The surface this nanobody covers, on an SRPBCC family protein from Nocardiopsis, is a largely hydrophobic helical stretch with neighbouring loops and several positively charged side chains.

Target sequence: MIHNVHERVVAGTADEVWALLARLGSDDDPVWPKAGGITFRIPEGLRPGAPVLHGPMRYTVDEVEPGRRLSFHPPASRRSPLHRATHGFDLTPAGDGTRVRHTFTARGLRLHLMWALFLGRKHDTTLEALLDAVERGVATV

Starting nanobody: EVQLVESGGGLVQAGGSLRLSCVASGISVGLLGIAWYRQPPGNERDWVATIFLGITFYADSVKGRFTVSRDNAKNTLYLQMNSLEPEDTATYYCWDYDRDIWGQGTLVTVSS

Predicted complex (target, then binder):
């Protein structure tokens, strides 16, 4: 089983961090990396059940708890290499700031090999860039 | 700029073979992480195969029948499709994993 965690303590409140994360996948998304990578769009807006367009992948928003949690269902298609993969963000207090934690959990031997070879590196780079953008975004507010 | 162009689709009888091409421009195919996807009529795009650093992965439905290869001199990736079945009918796309770039697709129709 893959269990991947990226986290950062940022200087903003949970509400300030949420103001950034709530725009994930929107036209004015302040946090998803803009450099040439895999696109991430939520065209219907951030709500439970909303479709997520992530490169070739199609899945849905699961939980939306303002200031606390944003999670996603795995792709419904069993043909997807990620059909047993879940991920989400959790916000918790950390001193005067907020801990932003992203967790990715997945199963499958083929996915483990692809993760070890290339998917994991791309994922790690993307999530660290996202956390950098959140940290910068709360600093400029 | 990087472009991908698929070709080689057509009509074929069940049990037959086709070879699809994905011609890259703006980058060497030897440096690409490429996946083949297909979109059956009225359905979402399904993963078919991935090649990265010469290592290949296949969907269970095509394993043993489809093979990915490359020709660096022609800057082309191939999808060799053998023992075709009507369920293989789809528009086939190549996709650059790193840049999120798609080709325009090539239609494969497998008749019974």

All structures and outcomes here are computed predictions, not experimental measurements. Residues are numbered sequentially along each chain, without an antibody numbering scheme.

At the start, the binder's CDR2 lies against target L113, M114, L117 and F118, while CDR3 meets I38, T39, F118, L119 and K122. The framework covers target P56 and forms salt bridges with R79 and R110. Each design is built on and compared with the baseline, the best sequence so far.

Is the G33P variant predicted to be a weaker or stronger partner for the target?

Result: Much stronger, it appears. Binder G33, in CDR1, has no steady contact, whereas proline packs against target F118. Its ring probably supplies a compact hydrophobic surface and may also stiffen the backbone. G33P joins the baseline.

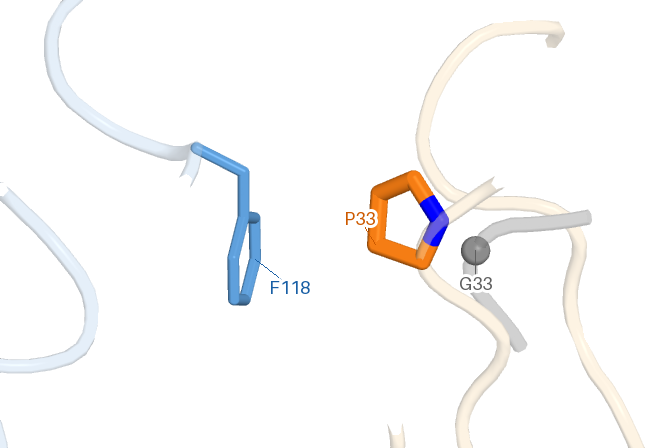
G33P beside target F118, with the old side chain in gray, the new one in orange and target residues in blue. The close-ups each come from a single predicted structure, whose polar contacts are dashed; the description keeps to bonds found in a majority of the models.

Is F52P/Y97Q modelled as a poorer binder than the baseline?

Result: Yes, far poorer. In CDR2, proline keeps F52's contact with target F118 but loses L117. In CDR3, Y97 lies against target I38, F118, L119 and K122, and glutamine retains only I38. Losing that broad aromatic packing is a plausible cause, though either substitution could contribute. The baseline stands.

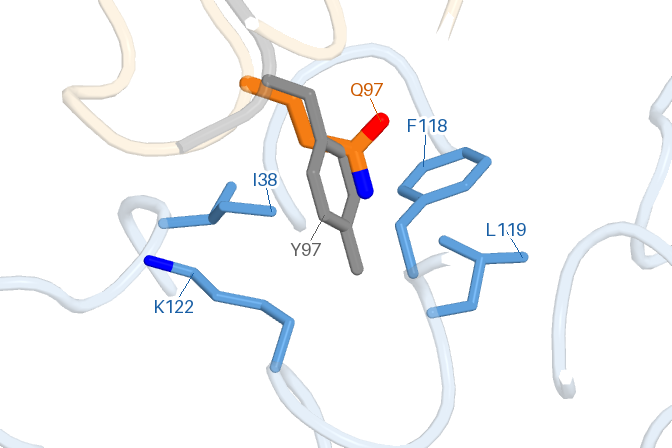
Y97Q with target I38, F118, L119 and K122.

Is F52L/D100M expected to increase affinity for the target?

Result: No; a large decrease is expected. In the baseline, CDR3's D100 rests against target I38 and hydrogen-bonds to T39, including its backbone, a role methionine's side chain is ill suited to. The variant cannot be placed reliably on the target, so its contacts are unknown, and neither substitution is kept.

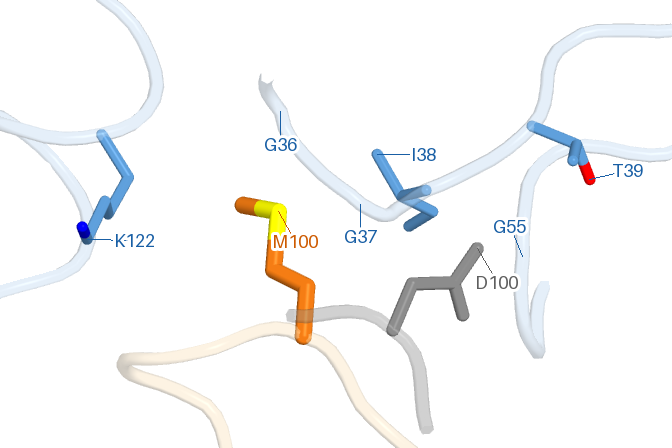
D100M with target G36, G37, I38, T39, G55 and K122.

Does F52D/A59G make a weaker or stronger partner in the prediction?

Result: Apparently neither. Aspartate at binder position 52 keeps target F118 and gives up L117, while CDR2 position 59 only grazes target R110 as either alanine or glycine. The ring of F52 seems dispensable, but with no gain the baseline stays.

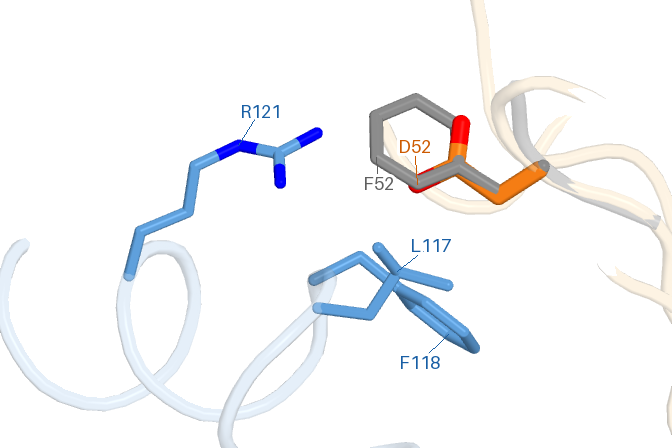
F52D with target L117, F118 and R121.

Is F52N predicted to bind more poorly than the baseline?

Result: No, about equally well. Asparagine likewise touches target F118 without reaching L117. This single substitution suggests that position 52 accepts a small polar residue and that its L117 contact adds little. F52 remains.

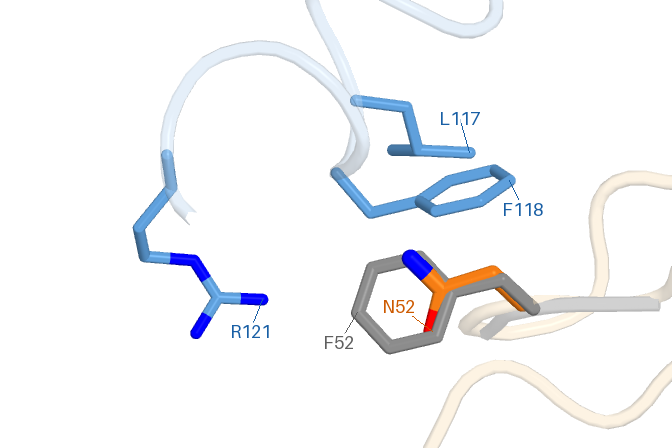
F52N with target L117, F118 and R121.

Should I55Y/F57M be expected to raise affinity?

Result: No; a large drop is expected. Both positions are in CDR2. Tyrosine preserves I55's contact with target L117, but where F57 spans R110, L113, M114 and L117, methionine reaches only L113 and M114. A flexible chain probably covers this helical face less well than a flat ring. Binder D98 gains a salt bridge with target K122, which does not rescue the design, and the pair is dropped.

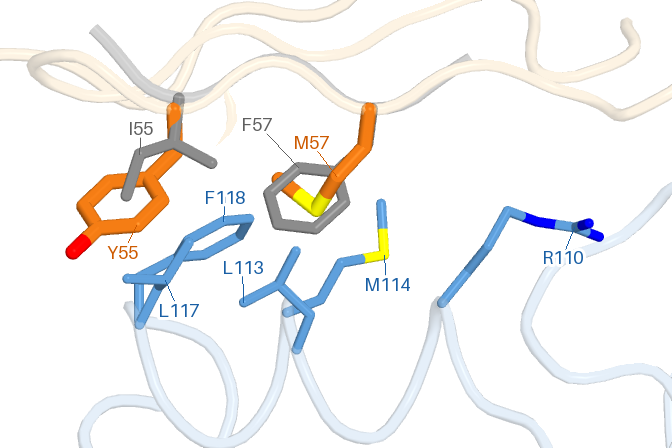
I55Y/F57M with target R110, L113, M114, L117 and F118.

Is the P33F/Y97M variant computed to be a weaker or stronger partner?

Result: Much weaker, it appears. Phenylalanine at 33 still meets target F118, while methionine at 97 keeps I38, L119 and K122 but loses F118. New contacts elsewhere, binder F57 with target F118 and a salt bridge from D98 to K122, do not compensate. Extra bulk at 33 or the missing ring at 97 could be responsible. The baseline is unchanged.

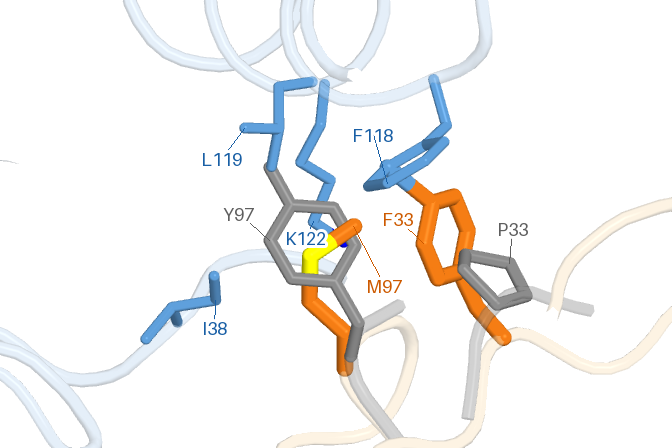
P33F/Y97M with target I38, F118, L119 and K122.

Is L53K/Y97F a poorer binder than the baseline, as modelled?

Result: No, it is predicted to be a better one. CDR2 position 53 has no steady contact as leucine or lysine, and F97 touches the same target residues as tyrosine: I38, F118, L119 and K122. Shedding a hydroxyl may suit this mostly nonpolar site, but the contacts do not explain the gain, and neither substitution can be credited alone. Both join G33P in the baseline.

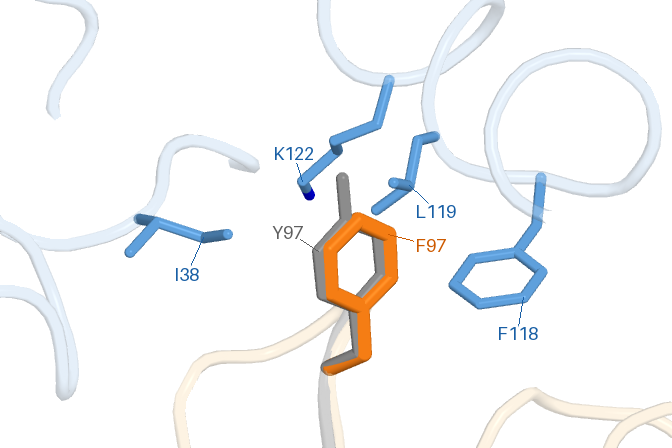
Y97F with target I38, F118, L119 and K122.

Is G30S expected to increase affinity?

Result: No; essentially no change is expected. This CDR1 position makes no lasting contact with the target as glycine or serine, which probably explains the indifference. G30 stays.

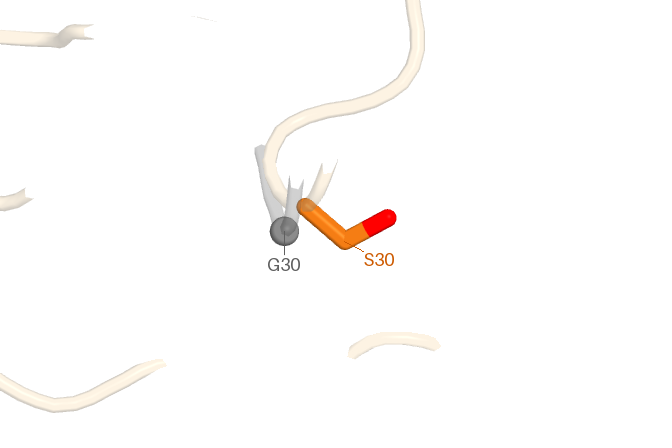
G30S, with no target residue close enough to be drawn.

Is the D100S variant a weaker or stronger partner, by prediction?

Result: Weaker, it appears. Serine still touches target I38 but loses the hydrogen bonds to T39, and binder W95 also loses its contact with I38. Aspartate's longer reach and two accepting oxygens seem to secure CDR3 against this loop, so D100 is retained.

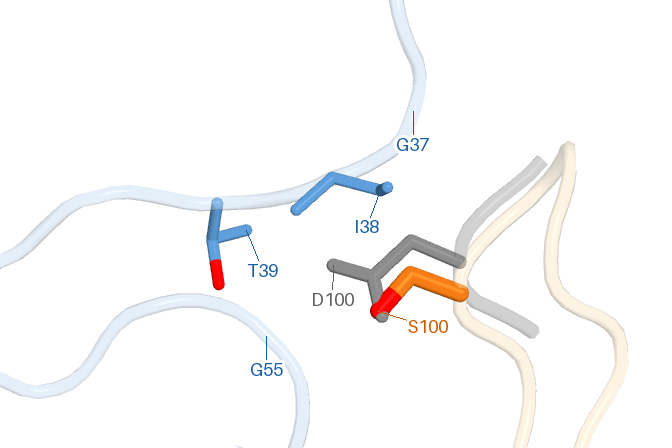
D100S with target G37, I38, T39 and G55.

Is I55F modelled as a poorer binder than the baseline?

Result: No, an equivalent one. Isoleucine and phenylalanine both lie against target L117, and the larger side chain finds no further partner. Either hydrophobic shape seems adequate, and I55 is kept.

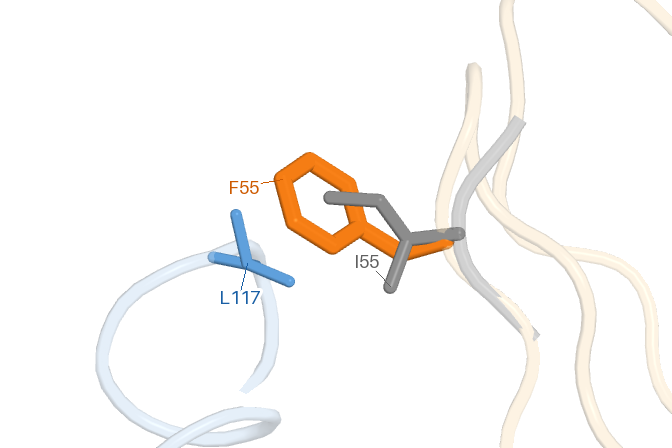
I55F beside target L117.

Would G54S/I55F be expected to improve affinity?

Result: No; it is expected to stay about level. F55 again meets target L117, and CDR2 position 54 has no steady contact before or after. The added serine appears neutral, and the baseline holds.

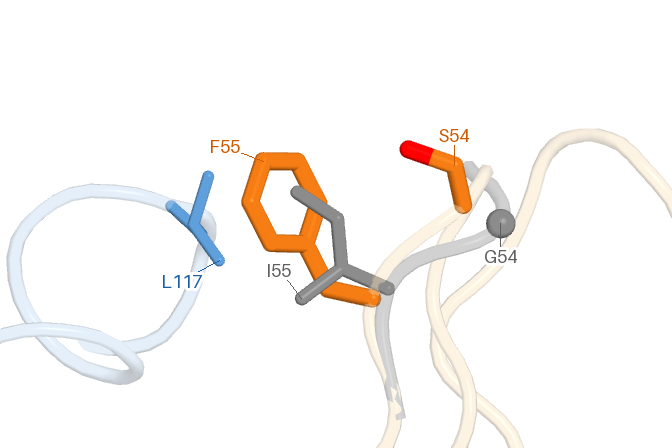
G54S/I55F near target L117.

Is T50Q/F57H predicted to be a weaker or stronger partner?

Result: Far weaker, it appears. In the baseline, CDR2's T50 sits against target F118 and F57 covers the helical face from R110 to L117. The variant yields no trustworthy binding pose. A longer polar chain at 50 and a smaller, more polar ring at 57 could each disturb this hydrophobic packing, but that is inference. Neither is carried forward.

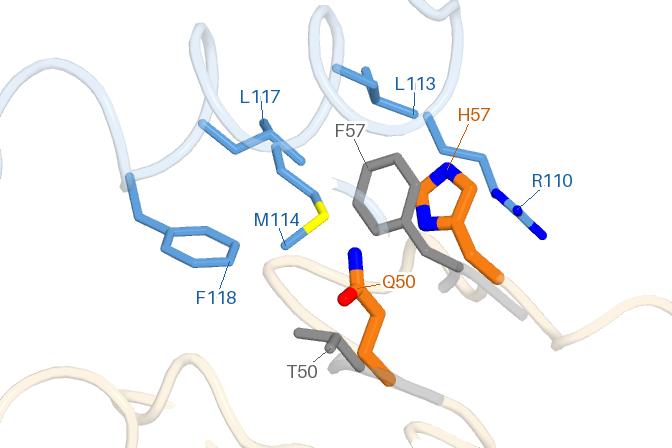
T50Q/F57H with target R110, L113, M114, L117 and F118.

Is P33I/D100R computed to bind more poorly than the baseline?

Result: Yes, much more poorly. Here too the complex is too uncertain for contacts to be read. Isoleucine replaces the proline that meets target F118, and arginine puts a long, positive hydrogen-bond donor in place of the acceptor that engages T39. Either could be harmful, and both are discarded.

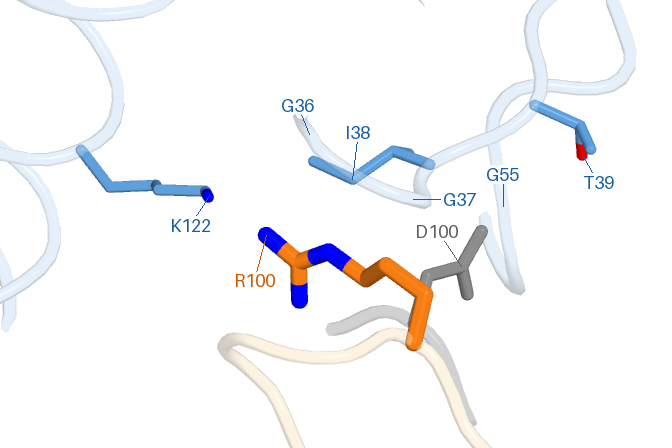
D100R with target G36, G37, I38, T39, G55 and K122.

Is P33Y expected to increase affinity for the target?

Result: No; a large decrease is expected. Tyrosine still packs against target F118, so a lost contact is not the explanation. Since this substitution comes alone, it suggests that proline's compact shape or backbone restraint matters, in keeping with the poor designs containing F33 and I33. P33 stays.

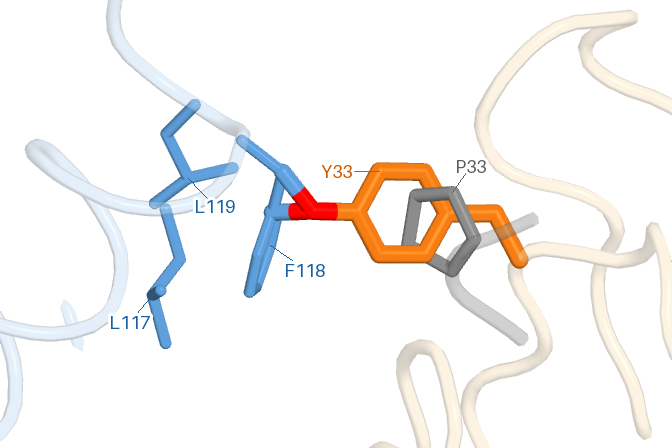
P33Y with target L117, F118 and L119.

Does the F52W/W95Y variant come out as a weaker or stronger predicted partner?

Result: Weaker, it appears. W52 keeps target L117 and F118, but in CDR3 tyrosine holds only P56, where W95 also reaches I38. Binder T50 gains target M114, while F97 loses F118. The larger ring at 52 or the smaller one at 95 may shift the packing, and the pair is not adopted.

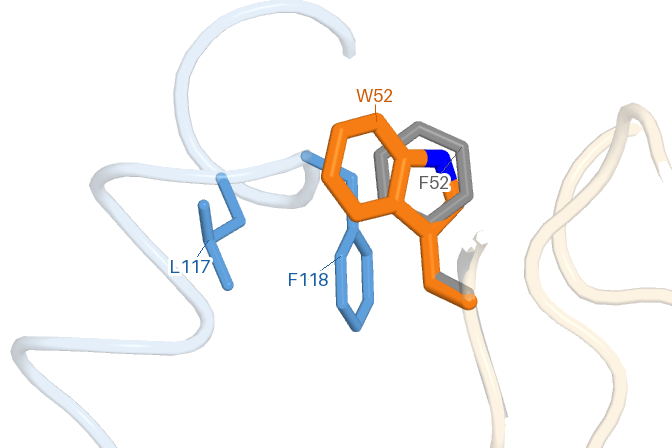
F52W with target L117 and F118.

Is F52L/D100N predicted to be a poorer binder than the baseline?

Result: Yes, far poorer. Leucine preserves the contacts with target L117 and F118. Asparagine touches G37 and I38 but hydrogen-bonds to the G37 backbone instead of T39, and binder F97 loses I38. The lost T39 bonds are a likely cause, given D100S, although F52L is never tested alone. The baseline stands.

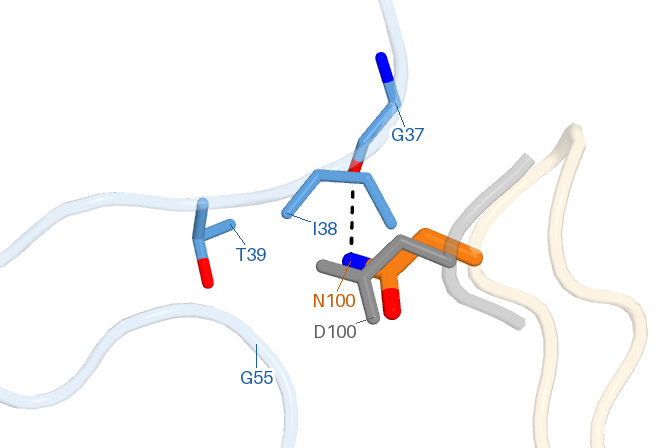
D100N with target G37, I38, T39 and G55.

The best design overall is G33P/L53K/Y97F. It is predicted to bind far better than the starting nanobody, with a confidently modelled interface.

Final sequence: EVQLVESGGGLVQAGGSLRLSCVASGISVGLLPIAWYRQPPGNERDWVATIFKGITFYADSVKGRFTVSRDNAKNTLYLQMNSLEPEDTATYYCWDFDRDIWGQGTLVTVSS

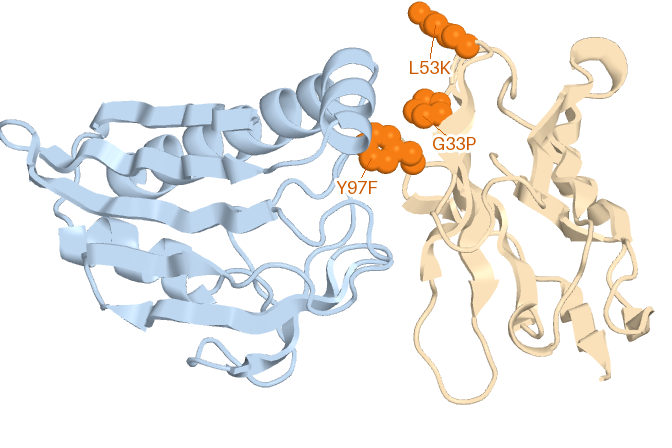
The final complex, with the target in pale blue, the binder in pale orange and the side chains that differ from the start as orange spheres.

What, then, does this target want from a binder?

The predictions favor close hydrophobic packing around target F118, with a polar anchor at T39. They favor proline at binder position 33, against F118, and aspartate at 100, hydrogen-bonded to T39; single substitutions support both. They also appear to favor an aromatic ring at 97, bridging I38, F118, L119 and K122, along with phenylalanine at 57 across the helical face and tryptophan at 95 over I38 and P56, though that evidence comes only from paired substitutions.

The final model also keeps framework contacts that no design tests: binder Y37 and W102 on target P56, W47 on P81 and R110, and salt bridges from D46 to R79 and from D60 to R110. There is latitude at binder positions 30, 54, 55 and 59, and at 52 for aspartate or asparagine, but no predicted gain. The predictions argue against bulky residues at 33, replacing the aspartate at 100, and trading the rings at 57 and 97 for flexible or more polar side chains.